User: The target is ADP-ribosylation factor-like protein 2-binding protein from Entelegynae.

Target sequence: MATAEEDIVCISNNDCQFDTVIGYIEDIIIDPSFSKLQHNFMEKHYEKFEECEENKLEYINVFNAYTELIEKHIEASLLKRIPGFSMKEFLKDIANKQTELDGDVFDILVSFTDFISFKEMFLDYKAAKEGRTPDLSINCSKNG

Starting binder: QSPKEIIKILKKRLIYIRSMILALAAEAQKNNGGLFRILVEILSYLREMYKIRKEIRKLEKMLQ

All structures and binding outcomes here are computed predictions, and none has been measured.

My colleague wonders how G34→P, F36→V and L43→A in the binder affect binding. What is your view?

Expert: Predicted binding is weaker, so the starting binder remains the working design. On binder helix 2, F36 nestles among target I70, E71, I74, L109, F112 and T113, whereas valine reaches only E71. A43 loses target F18, and loop position 34 only grazes the target either way. The lost hydrophobic contact is the likely cost.

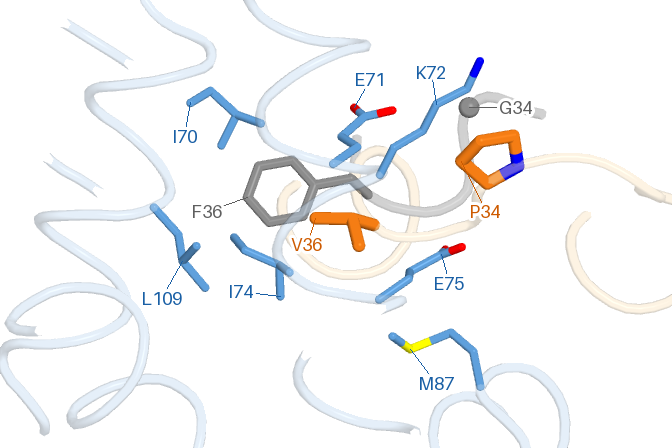
F36→V and G34→P near target I70, E71, I74 and L109, with old side chains gray, new ones orange and target residues blue. Here and below, any dashes link polar atoms that lie close in one sampled model; the text follows the consensus of the predictions, so the two can differ.

User: Would L14→E, I42→M and R53→Q make a stronger or weaker binder?

Expert: Stronger, by prediction, and this becomes the working design. On helix 2, I42 meets only target I94, while the longer, flexible methionine also reaches L91 and A95. That plausibly helps, though the substitutions are not tested separately. Position 14 makes no lasting contact, and Q53 eases away from target Q98.

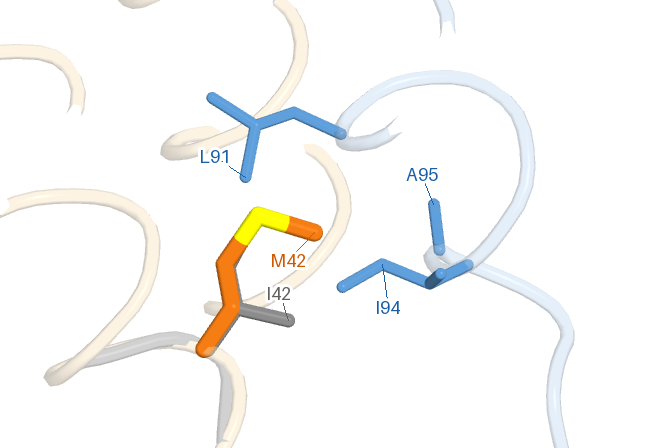
I42→M beside target L91, I94 and A95.

User: Summarise the consequence of R18→Y, R37→T and L39→I.

Expert: Greatly reduced predicted binding. Positions 18 and 37 have little contact to lose, and I39 keeps leucine's partners, target M87, F90 and L91, while adding I94. These contacts do not explain so large a drop.

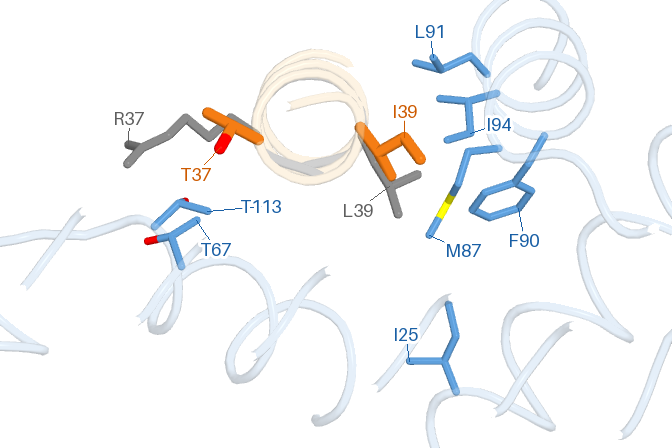
L39→I and R37→T near target T67, M87, F90, L91 and I94.

User: Do Q29→A and L46→I tend to improve or spoil binding?

Expert: They are predicted to spoil it. Alanine cannot make the hydrogen bond from Q29, on helix 1, to the backbone of target K88. Position 46 remains loosely engaged, and binder R47 loses its bond to the backbone of target L101.

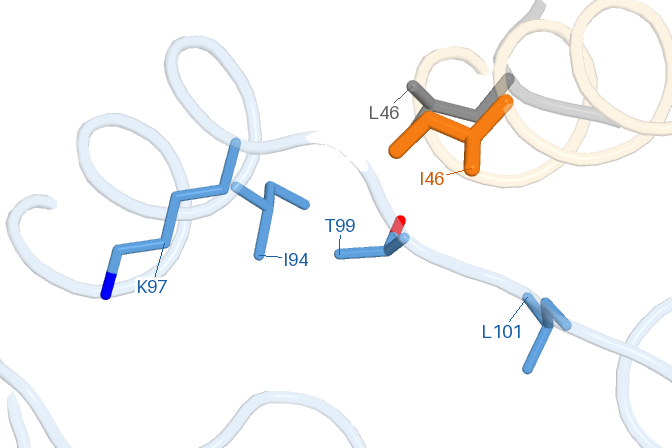
L46→I near target I94, K97, T99 and L101.

User: Do N32→E, F36→S and V40→A improve complementarity?

Expert: No, modelled binding worsens sharply. Serine keeps only target E71 of the phenyl ring's partners, and A40 retains target T113 but loses L109 and V110. Both probably leave hydrophobic surface uncovered. In the loop, E32 gives up a faint contact with target K88.

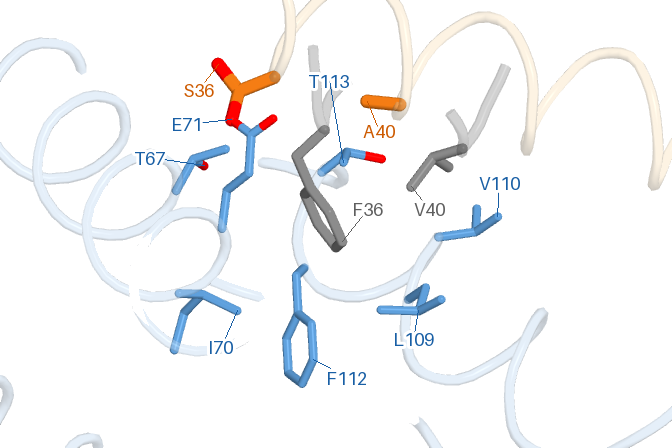
F36→S and V40→A near target I70, E71, L109, V110 and T113.

User: With Q29→M and L46→T, is binding tightened or loosened?

Expert: Much loosened, the prediction suggests. M29 lies against target K88 and K92 but forfeits the hydrogen bond to K88. Threonine, short and polar, only brushes target I94, K97 and T99, and binder R47 again loses its backbone bond.

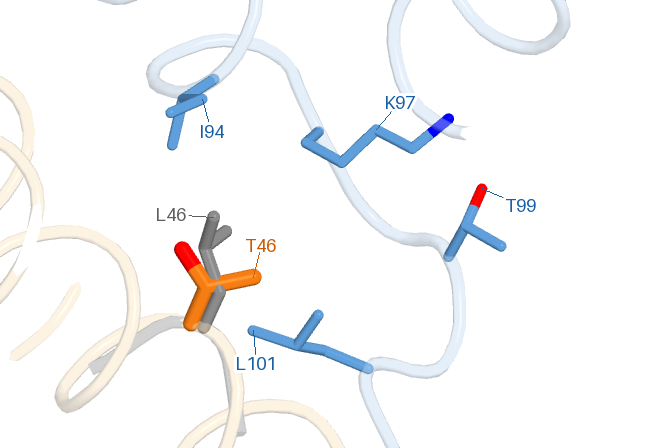
L46→T near target I94, K97, T99 and L101.

User: My colleague asks whether L35→V with V40→S binds better or more poorly than the working design.

Expert: Far more poorly, as modelled. On helix 2, the shorter V35 keeps target M87 and L91 but loses K88. Serine at 40, like alanine, loses target L109 and V110, suggesting that this patch needs valine's nonpolar bulk.

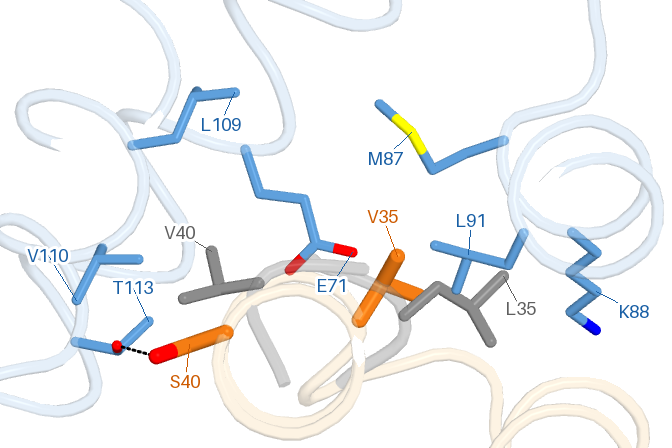
L35→V and V40→S near target M87, K88, L91, L109 and V110.

User: Would you call F36→H with R47→Y stronger or weaker?

Expert: Much weaker in the prediction. Histidine is aromatic but smaller and more polar, and keeps only target E71. Tyrosine at 47 still meets target F106, but lacks arginine's salt bridge to D107 and its contacts with L101.

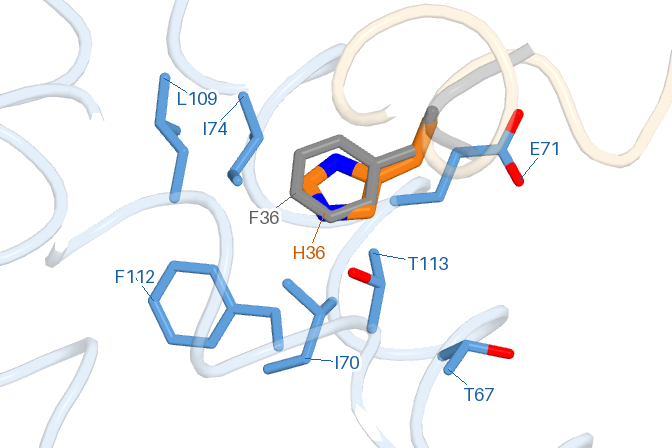
F36→H near target I70, E71, I74, L109 and F112.

User: Summarise what L46→M and Q53→Y do.

Expert: They enhance predicted binding, giving a new working design that also keeps E14 and M42. Where L46 only skims the surface, methionine settles against target I94 and L101, perhaps because its unbranched chain reaches further. Y53 rests on target Q98, and binder K54 gains a salt bridge to target E100. Either substitution could be responsible.

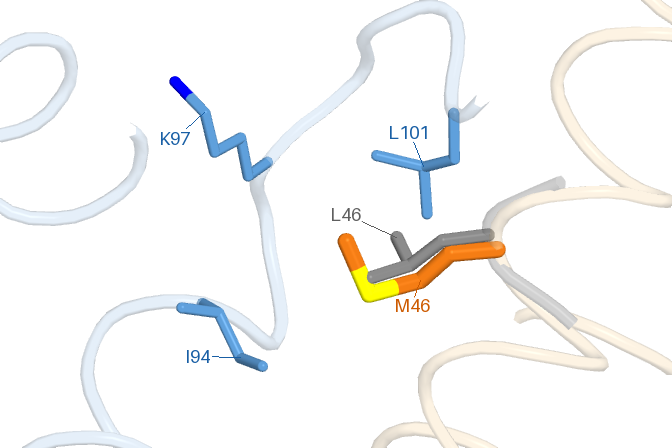
L46→M beside target I94, K97 and L101.

User: Do L22→Y, M42→E and Y50→L improve or spoil binding?

Expert: They are expected to spoil it badly. Y22, on helix 1, gains a hydrogen bond to target N96. However, E42 loses target I94 and A95 and brings a charge to a nonpolar patch, which is probably costly. L50 also loses target Q98.

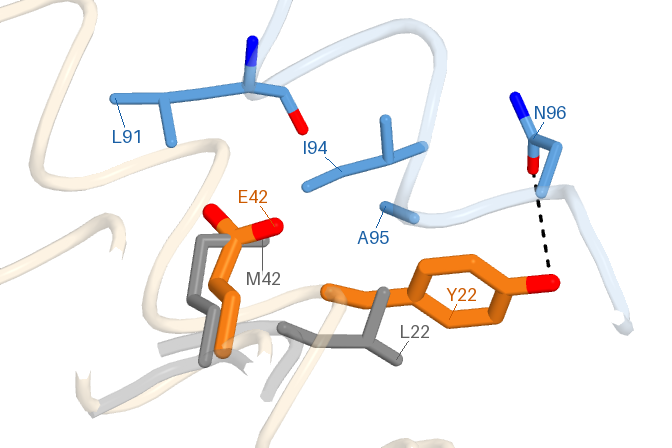
M42→E and L22→Y near target L91, I94, A95 and N96.

User: Is the interface more complementary with R37→Q, Y53→M and K54→R?

Expert: No, computed binding worsens. In the working design, R37 hydrogen-bonds to target N64 and leans on T67, while glutamine meets T113 instead. R54, though still positive, loses the salt bridge to target E100. M53 keeps target Q98, so the lost polar links seem the likelier cause.

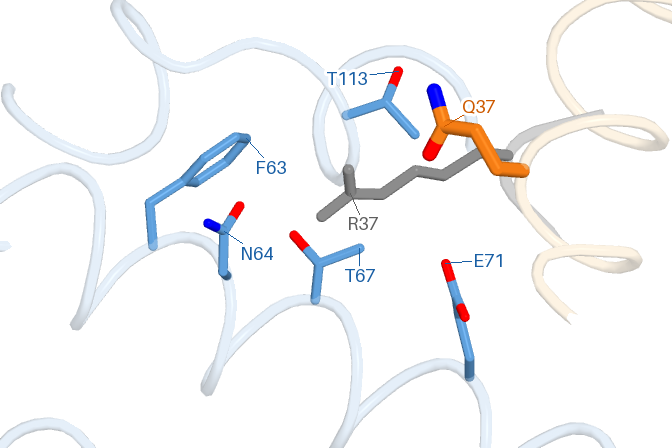
R37→Q near target N64, T67 and T113.

User: Do G34→K and Y50→H tighten or loosen binding?

Expert: They loosen it, going by the model. The backbone of G34 now hydrogen-bonds to target E71, and lysine loses that bond, perhaps because the loop needs glycine's flexibility. The smaller H50 keeps target T99 and E100 but misses Q98.

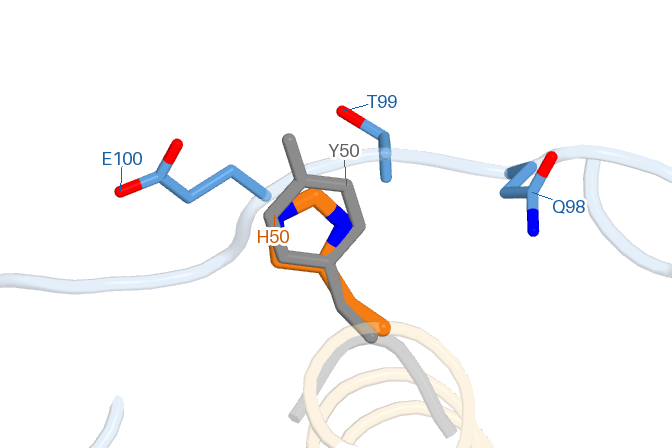
Y50→H beside target Q98, T99 and E100.

User: My colleague asks about E14→L, L39→F and R47→K. Is binding better or poorer?

Expert: Poorer, by prediction. K47 preserves the salt bridge to target D107 but loses L101 and F106, so charge alone seems insufficient. F39 trades target M87 for I25 and I94, while binder L35 and F36 lose backbone bonds to target E71. Position 14 stays out of contact.

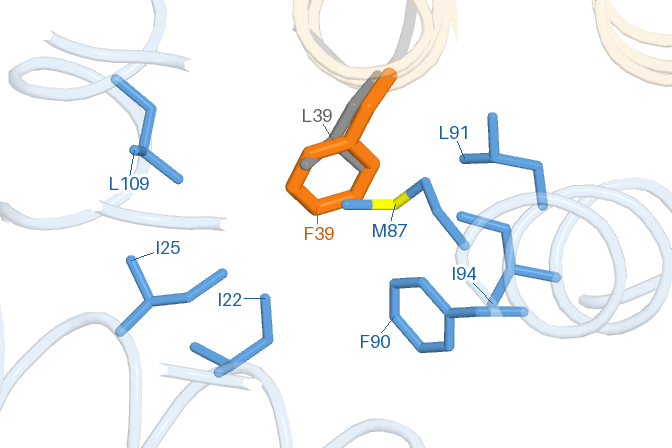
L39→F among target I25, M87, F90, L91 and I94.

User: Would A28→L, N32→I and Y53→K give a stronger or weaker binder?

Expert: A far weaker one, as computed. On helix 1, L28 adds target K88 and K92 to alanine's contact with L91, but binder Q29, N31 and position 32 all lose hydrogen bonds to K88. A new backbone bond from L28 to K88, and one from K53 to target Q98, apparently do not compensate.

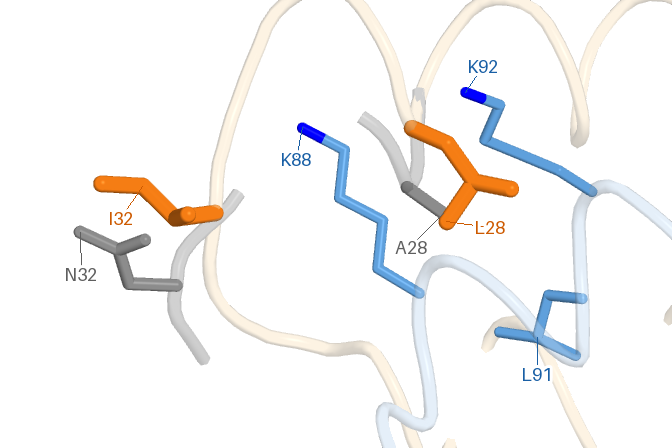
A28→L and N32→I near target K88, L91 and K92.

User: Summarise the effect of A28→Y, G34→K and R37→H.

Expert: Sharply reduced predicted binding. Y28 hydrogen-bonds to target E75, and K34 swaps target E71 for N64, which H37 releases. Binder N31 and N32 again lose their bonds to target K88, suggesting that bulk at 28 disturbs the loop.

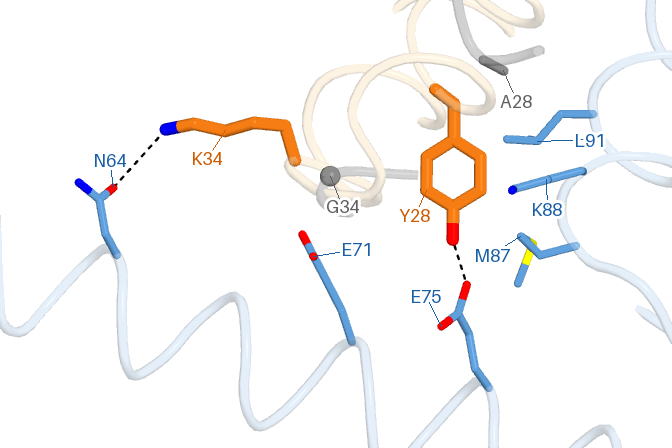
A28→Y and G34→K near target N64, E71, E75 and K88.

User: Do F36→M and L39→F tend to help or harm binding?

Expert: They harm it in the model. Methionine retains only target E71 and I74, so hydrophobicity seems insufficient without the ring's breadth. F39 again exchanges target M87 for I25 and I94.

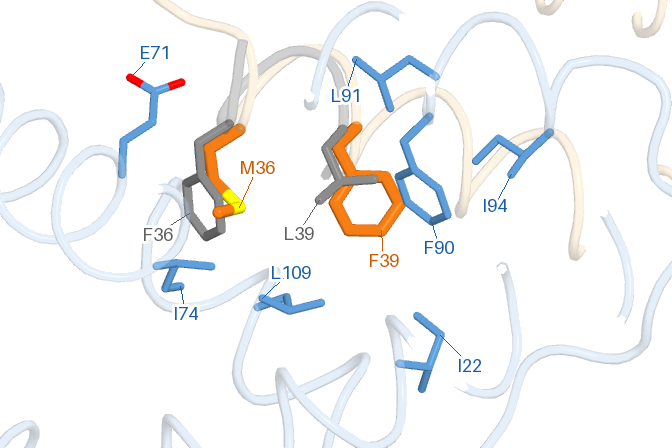
F36→M and L39→F near target E71, I74, F90, L91 and I94.

User: Do R18→Q and M42→L improve the fit?

Expert: No, predicted binding declines. Position 18 loses only glancing contacts. Leucine at 42, like the original isoleucine, reaches just target I94, supporting the idea that methionine's length matters for spanning L91 and A95.

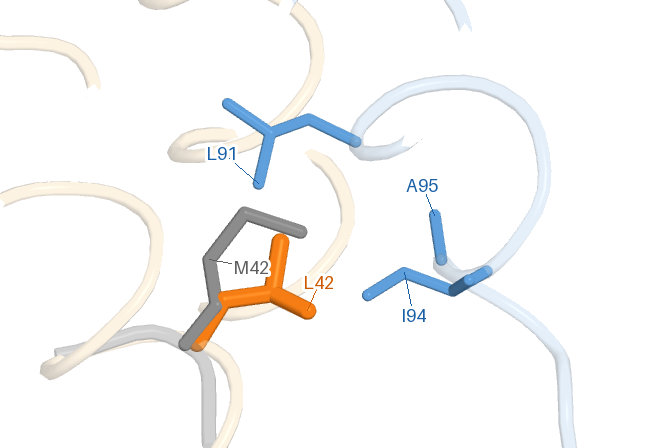
M42→L beside target L91, I94 and A95.

User: With A25→I, Q29→V and N32→F, is binding tighter or looser?

Expert: Looser, according to the prediction. Binder I25 gains contact with target L91, K92 and A95, but neither V29 nor F32 has a side chain that can hydrogen-bond to K88. The lost bonds may outweigh the added packing.

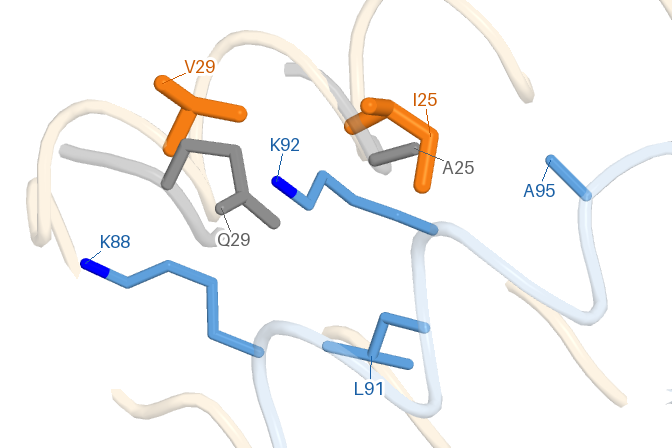
A25→I and Q29→V near target K88, L91, K92 and A95.

User: My colleague wonders whether L39→Y, S44→V and R47→Y strengthen or weaken binding.

Expert: They are predicted to weaken it greatly. Y39 loses target M87 and reaches I25, I94 and L109, placing a hydroxyl in hydrophobic surroundings. V44, like serine, hardly engages the target, and Y47 again gives up target D107 and L101.

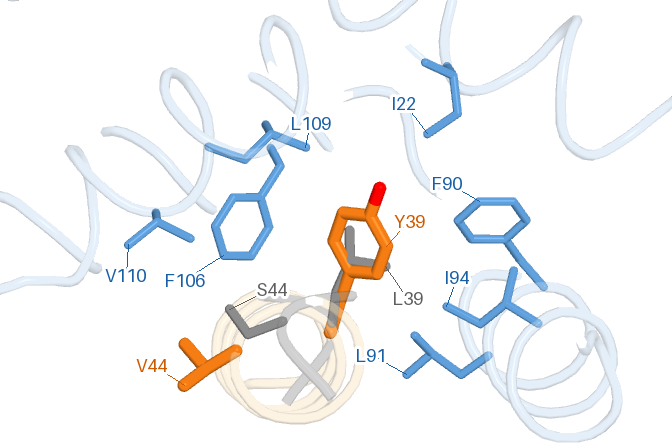
L39→Y and S44→V near target F90, L91, I94, L109 and V110.

User: Which design is best overall, and what does this target want?

Expert: The best predicted binder carries L14→E, I42→M, L46→M and R53→Y relative to the start.

Final sequence: QSPKEIIKILKKREIYIRSMILALAAEAQKNNGGLFRILVEMLSYMREMYKIYKEIRKLEKMLQ

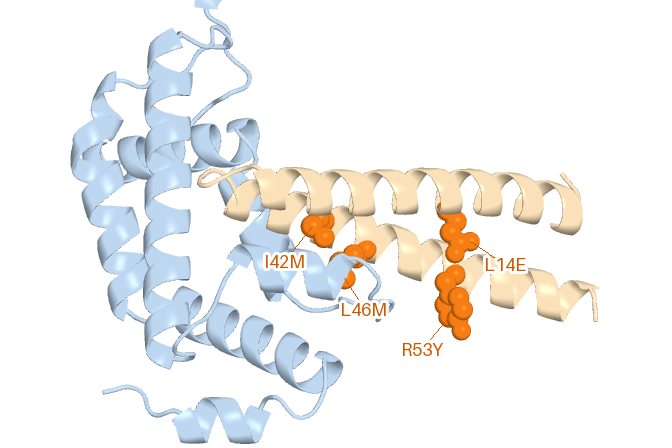
The final complex, with the target pale blue, the binder pale orange and side chains that differ from the start as orange spheres.

The predictions favor a hydrophobic face on binder helix 2. It has a phenyl ring at 36 against target I70, I74, L109 and F112, leucines at 35 and 39 against M87 and L91, valine at 40 against L109 and V110, and leucine at 43 against F18 and F106. Long, flexible methionines at 42 and 46 cover target L91, I94, A95 and L101, with tyrosines at 50 and 53 along the Q98 loop.

Around that face, they favor polar links: binder Q29, N31 and N32 to target K88, the G34 backbone to E71, R37 to N64, R47 to D107 and L101, and K54 to E100.

They disfavor smaller or polar residues in the hydrophobic face, aromatics at 39, bulk at 28, and replacements that break those links, even when new contacts appear. Because the substitutions come in groups, each preference for a single position remains an inference.